The target is Immunity protein 50 from Streptomyces.

Target sequence: MSWTALLDNPQVIDSIYRGSPPRLEGVNIHEVVLSREGPSLRVRFDLQEYPAQAPRKWQLQGFNTVQVQLHFGGLRSVEIDGFSVQPVGDIDISKDGMVEVVISSRETRIRAVADNVYVEKMNAYMDGP

Starting minibinder sequence: GLEELLAIAEFLKARAEPDLKPVLQSLIDNLEQAIGADLTRGEAERAHEVFKAFIDILIENHLTEEDNQ

The two are predicted to dock like this:
Amino acid sequence: MSWTALLDNPQVIDSIYRGSPPRLEGVNIHEVVLSREGPSLRVRFDLQEYPAQAPRKWQLQGFNTVQVQLHFGGLRSVEIDGFSVQPVGDIDISKDGMVEVVISSRETRIRAVADNVYVEKMNAYMDGP
Amino acid sequence: GLEELLAIAEFLKARAEPDLKPVLQSLIDNLEQAIGADLTRGEAERAHEVFKAFIDILIENHLTEEDNQ
């Protein structure tokens, strides 16, 4: 069962990755924002997997990295343990009535419970050389 | 509202490359279903946010501004 099936807008991901949804292990996490608006938790990160059949626009630009921002809305709880400047972590999304997300790295764990989750932003870019 | 997003989705489908038309058709179908549903105010607001995000993402990543000069 793919995490994309838990999204309110799964086709944002599935239209690009098709039958090969990207994994959320070892992703490069750029930002986690907790806002009283909603209340919401937003997570912006780079996927570790680039789609086999990228959109033409991405192909023409030579992009190699996909960035996603997830929006978890209607937050009921948030627990934050630790902090690290190390960007690599795992994002584990599950649903049992409510949406639950655990964002974890070596020294940091964030657990949140929300009403829903959807992809709020998605784009590609060139990382490296 | 949702009807405004539906109009935008239909406009985009008319301009989209063939590969994207099925995706936009699915979005249009989902918008029509949401418009026809008895949504609470909160449900409608959430749906609007989700559909608008999808439209913005399609414009950003799938649609070229101009292939015509």

Every structure and every effect on binding described here comes from computation, not from experiment.

## Round 1: position 57

The binder's I57, in helix 3, nestles against the target's V12, V119, K121 and M122. What follows from I to K at position 57?

The substitution is predicted to destabilize the complex greatly, so the starting design remains the template, the best design so far. The variant cannot be placed reliably on the target, probably because a charge is costly to bury in this largely nonpolar site.

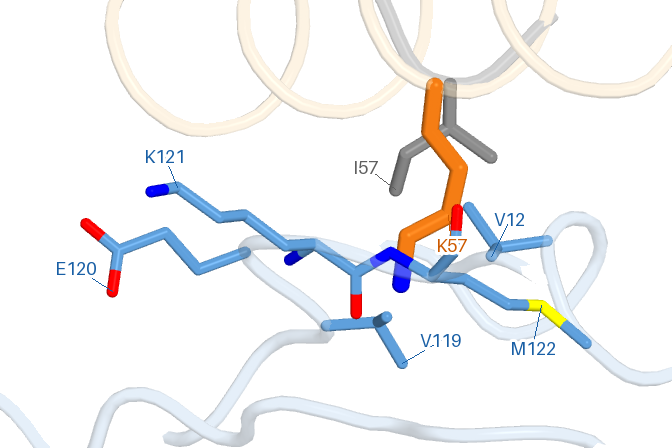
I to K at position 57, laid onto the earlier design's pose, with the old side chain gray, the new one orange and target V12, V119, E120, K121 and M122 blue. These views use one predicted model apiece and draw its polar contacts as dashes; the discussion ignores those that don't recur across predictions.

## Round 2: position 60

In helix 3, the binder's E60 hydrogen-bonds through its backbone to target K57. How does W in place of E at position 60 fare?

The complex is predicted to be destabilized, and the template stays. The backbone bond survives, and binder R46 gains a salt bridge with target D115, so the contacts do not explain the setback.

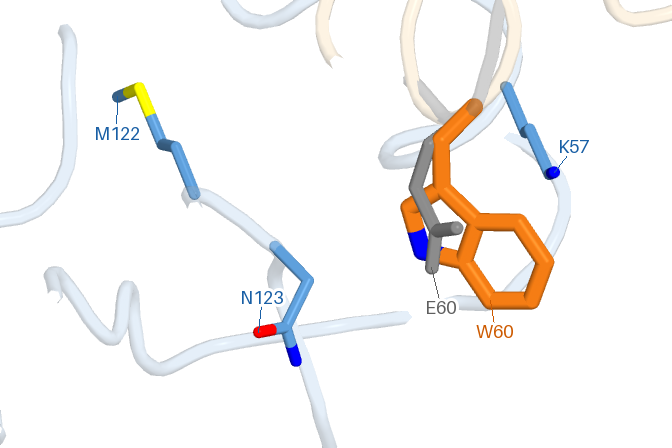
E to W at position 60, with target K57, M122 and N123.

## Round 3: position 17

The binder's loop residue E17 only grazes target R56. What is the effect of E to A at position 17?

Predicted stability is essentially unchanged, and the template keeps E17. Alanine makes no lasting contact with the target, suggesting that the glutamate's light touch contributes little.

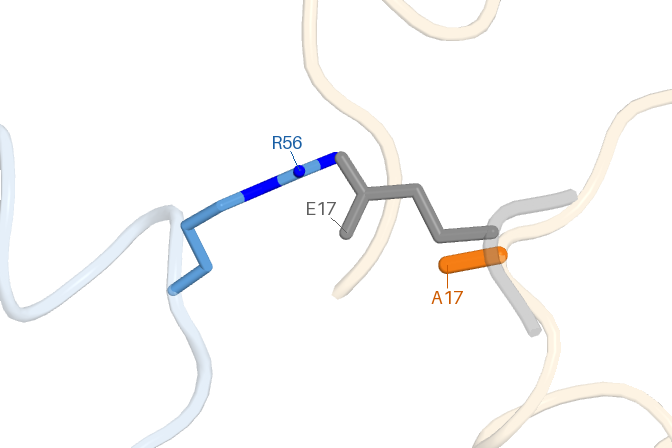
E to A at position 17, with target R56.

## Round 4: position 17

With binder E17 still at the fringe of target R56, what does E to D at position 17 do?

It leaves predicted stability about level and is not adopted. The shorter aspartate forms a salt bridge with target R56, but ion pairs on loops may gain little once water and lost flexibility are accounted for.

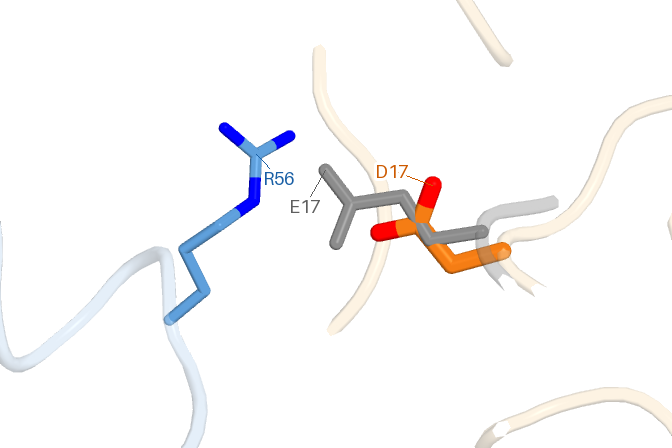
E to D at position 17, with target R56.

## Round 5: position 53

A53, in the binder's helix 3, lies against target Y118 and E120. How does the complex respond to A to L at position 53?

Severe destabilization is predicted, and alanine stays. No dependable binding arrangement emerges for the variant. Leucine is probably too large for a spot where the helix runs close to the target's strand.

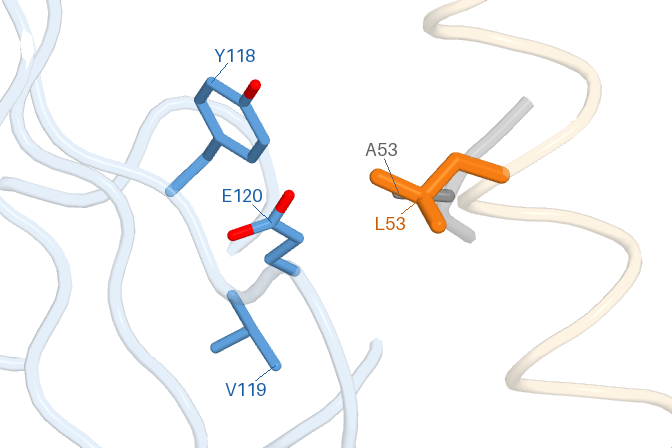
A to L at position 53, with target Y118, V119 and E120.

## Round 6: position 50

The binder's V50, also in helix 3, rests on target D8, N9 and Y118. What comes of V to W at position 50?

This is predicted to destabilize the complex sharply, so the template retains valine. Tryptophan touches the same target residues, and the contacts alone give no reason for the drop. Its bulky ring may fit poorly in a space suited to valine.

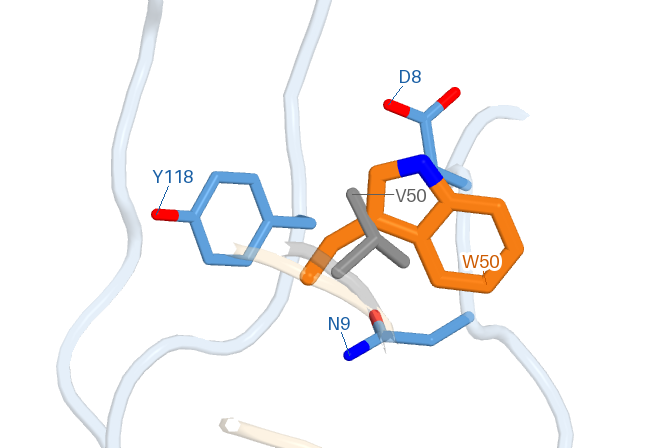
V to W at position 50, with target D8, N9 and Y118.

## Round 7: position 46

Earlier in helix 3, binder R46 just brushes target N116. What happens with R to Y at position 46?

The substitution is predicted to stabilize the complex, and Y46 enters the template. Tyrosine hydrogen-bonds to target D8 and N116 and lies against both, as well as target Y118. Binder E49 also gains a hydrogen bond to that Y118. A flat ring with a polar tip likely suits this mixed polar and aromatic surface better than flexible arginine.

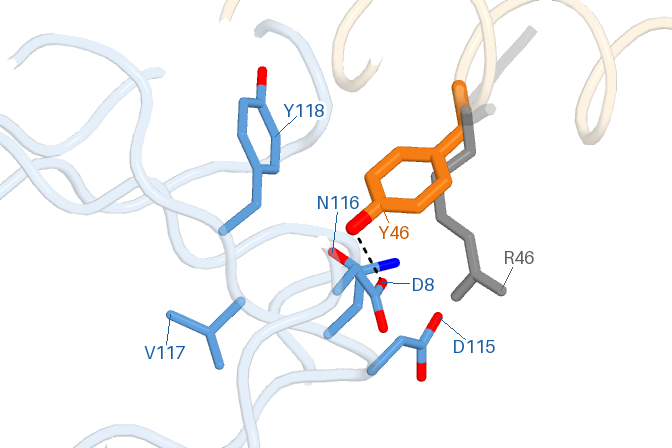
R to Y at position 46, with target D8, D115, N116, V117 and Y118.

## Round 8: position 60

Binder E60 holds target K57 by a backbone hydrogen bond. What does reversing the charge, E to R at position 60, bring?

The prediction shows no appreciable change in stability, and E60 remains. Arginine preserves the backbone bond and adds contact with target N123. Since that bond needs no particular side chain, charge may matter little here.

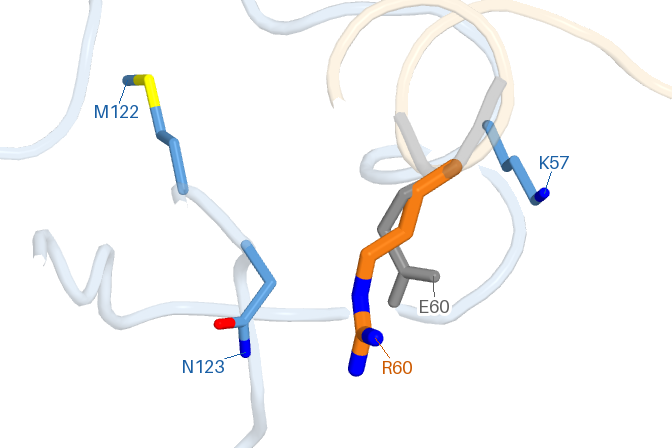
E to R at position 60, with target K57, M122 and N123.

## Round 9: position 59

I59, in the binder's helix 3, has only marginal contact with target K57. How does I to D at position 59 turn out?

It is predicted to destabilize the complex and is dropped. Aspartate has no persistent target contact, and binder I57 loses touch with target V119. The effect may be indirect, as aspartate favors helices poorly and could unsettle this one.

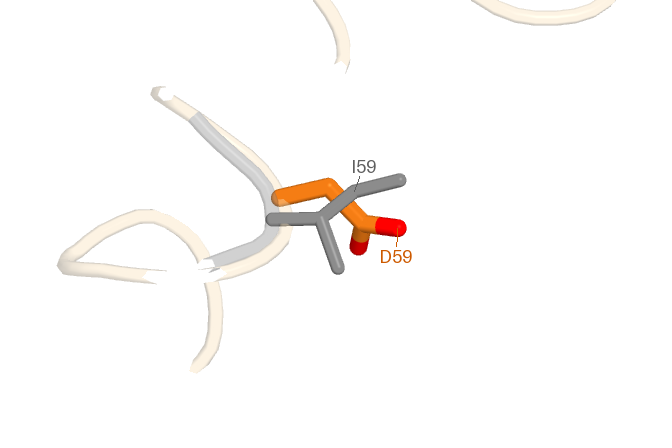
I to D at position 59, with no target residue near enough to draw.

## Round 10: position 53

Binder A53 sits against target Y118 and E120. What is the result of A to S at position 53?

Computed stability holds about steady, and the template keeps alanine. Serine meets the same target residues. Taken with the leucine result, this suggests that small size matters more here than polarity.

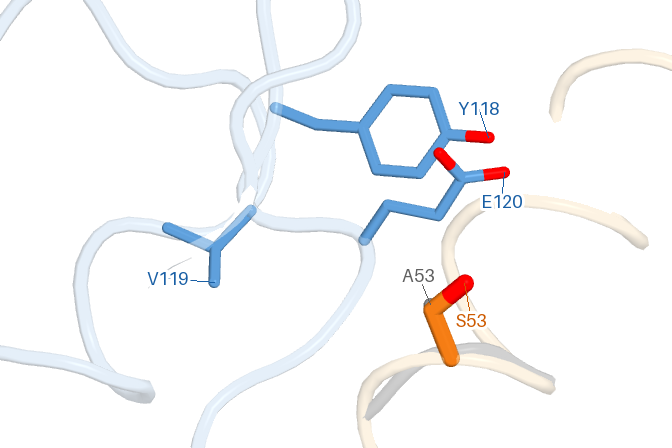
A to S at position 53, with target Y118, V119 and E120.

## Round 11: position 61

Late in helix 3, binder N61 leans on target W58 and hydrogen-bonds to it and to the backbone of target M122. What follows from N to S at position 61?

Destabilization is predicted, so N61 stays. Serine still touches target W58 but makes neither hydrogen bond. Binder I57 also parts from target V119, and binder H62 from target I16. Serine is probably too short to span the gap that the amide bridges.

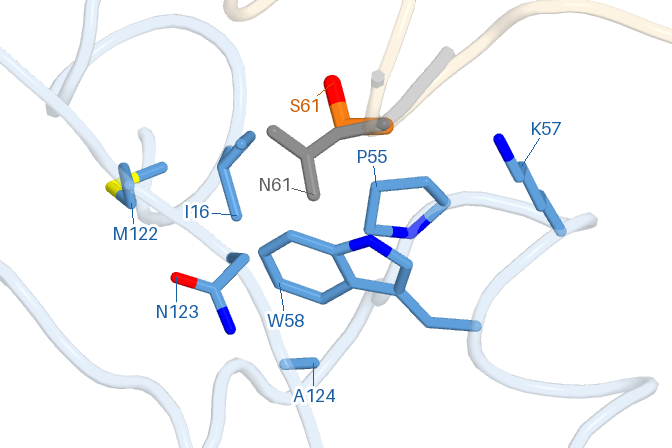
N to S at position 61, with target residues including I16, W58 and M122.

## Round 12: position 57

Binder I57 occupies the site lined by target V12, V119, K121 and M122. How does I to F at position 57 fare?

The complex is predicted to be strongly destabilized, and isoleucine is retained. Phenylalanine contacts target V12, I16 and M122 but not V119 or K121, while binder S26 loses its hydrogen bond to target Q11. With lysine also disfavored, the site appears to need a particular shape as well as nonpolar character.

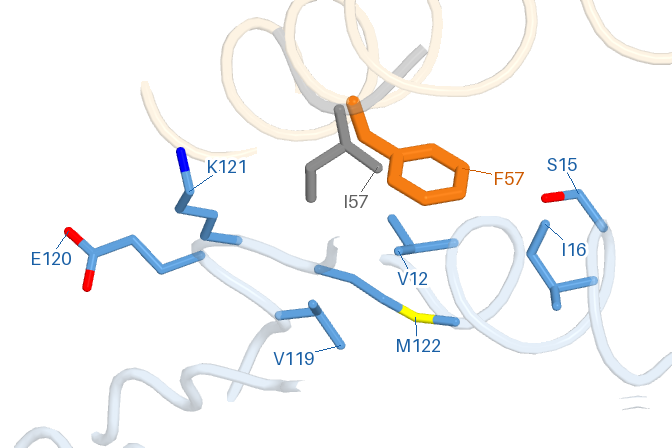
I to F at position 57, with target residues including V12, I16, V119, K121 and M122.

## Round 13: position 61

Binder N61 links target W58 and the M122 backbone through hydrogen bonds. What does N to M at position 61 do?

Methionine is predicted to destabilize the complex, leaving the template as it is. It touches target I16, P55, W58 and M122 but lacks those hydrogen bonds. Binder E60 gains contact with target N123, and binder H62 loses target I16. As with serine, the missing hydrogen bonds are the likely cost, and broader packing does not seem to repay it.

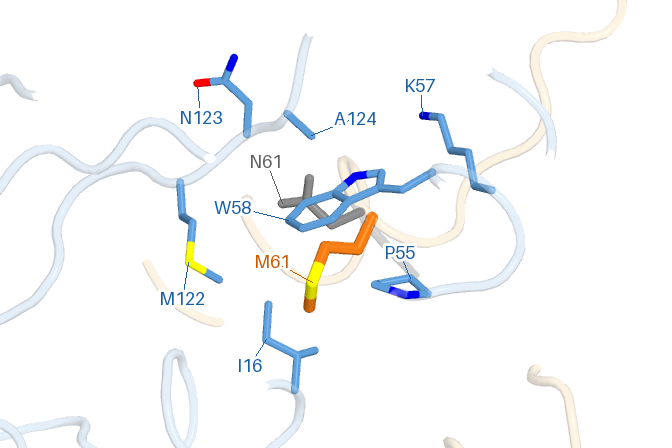
N to M at position 61, with target residues including I16, P55, W58 and M122.

## Round 14: position 54

F54, midway along the binder's helix 3, presses on target Q11 and V12. What comes of F to T at position 54?

Stabilization is predicted, and T54 joins Y46 in the template. Threonine keeps contact with target V12 and both touches and hydrogen-bonds to target N9. Binder V23 now meets target Q11, and binder E49 settles against target Y118, though near the like charge of target E120. Binder H62 loses target I16. The new hydrogen bond and a closer fit around a smaller side chain plausibly outweigh these costs.

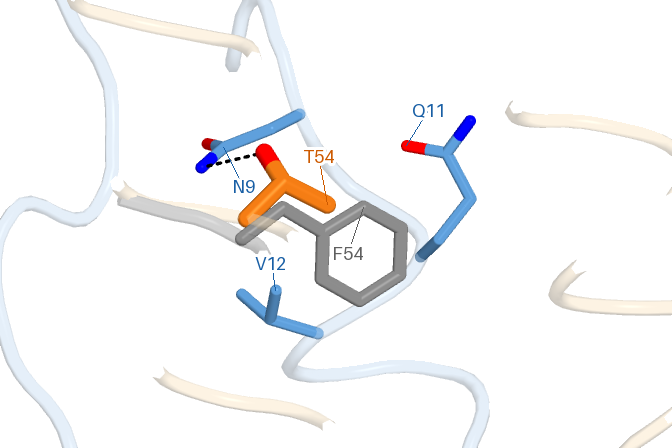
F to T at position 54, with target N9, Q11 and V12.

## Round 15: position 63

In the loop after helix 3, binder L63 makes a backbone hydrogen bond to target K57. What is the effect of L to F at position 63?

The change is predicted to stabilize the complex, so F63 is carried forward. Phenylalanine keeps the same backbone bond and adds no target contact, which leaves the gain unexplained.

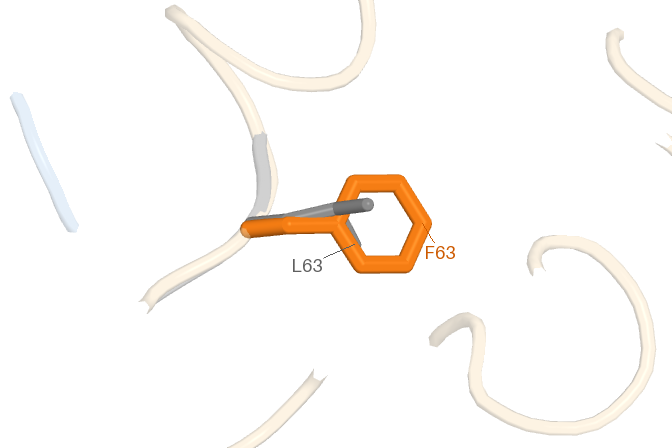
L to F at position 63, with no target residue near enough to draw.

## Round 16: position 27

The binder's L27, in helix 2, scarcely reaches target Q11. What happens with L to V at position 27?

The complex is predicted to be about as stable as before, and leucine stays. Valine sits more firmly against target Q11, but that contact apparently adds little.

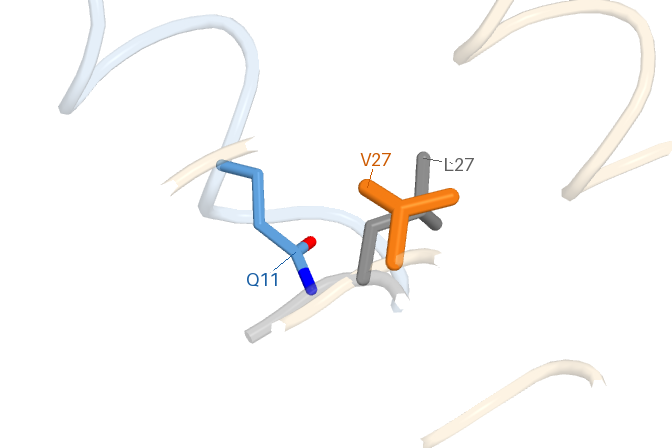
L to V at position 27, with target Q11.

## Round 17: position 32

Binder E32, in helix 2, has no consistent contact with the target. How does E to K at position 32 turn out?

The substitution is predicted to be roughly neutral and is not kept. Lysine does not engage the target either, which probably explains why the charge reversal is tolerated.

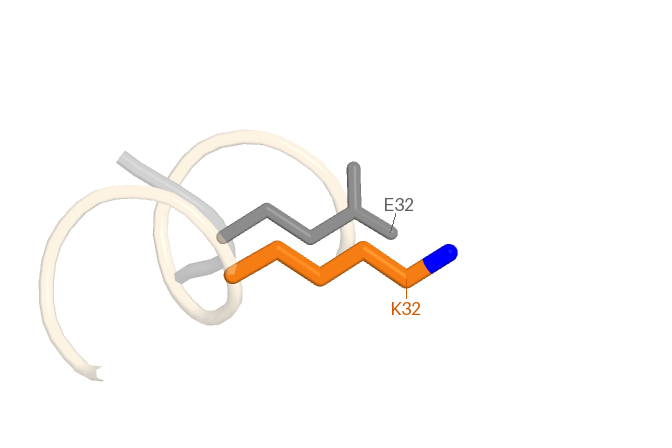
E to K at position 32, with no target residue near enough to draw.

## What the predictions favor

The best design in the series combines R to Y at position 46, F to T at position 54 and L to F at position 63. Its complex is predicted to be far more stable than the starting one.

Final sequence: GLEELLAIAEFLKARAEPDLKPVLQSLIDNLEQAIGADLTRGEAEYAHEVFKATIDILIENHFTEEDNQ

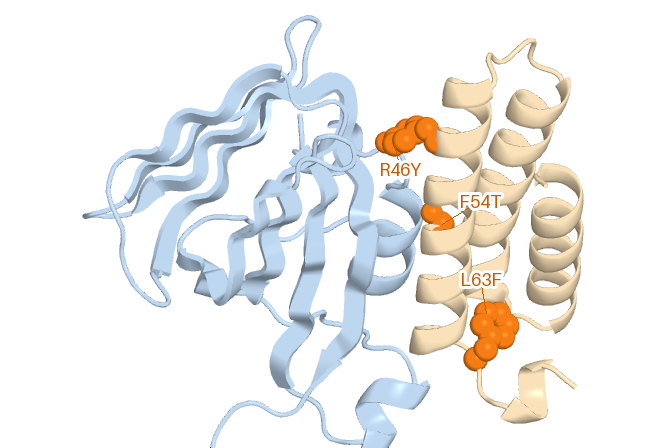
The whole final complex, with the target pale blue, the binder pale orange and the side chains that differ from the start as orange spheres.

Binder helix 3 carries most of the modelled interface, supported by V23 and S26 of helix 2 at target Q11. Along helix 3, the predictions favor tyrosine at 46 against target D8, N116 and Y118, compact valine at 50, and small alanine or serine at 53. They also favor threonine at 54 to bond with target N9, isoleucine at 57 for the nonpolar site around target V12 and M122, and asparagine at 61 to bridge target W58 and the M122 backbone. Isoleucine is preferred to aspartate at binder position 59, and phenylalanine to leucine at 63, though neither side chain has much contact with the target.

The substitutions tried at binder positions 17, 27 and 32 make little predicted difference, as does arginine at 60. The predictions argue against extra bulk at 50 or 53, lysine or phenylalanine at 57, tryptophan at 60, and giving up the hydrogen-bonding amide at 61.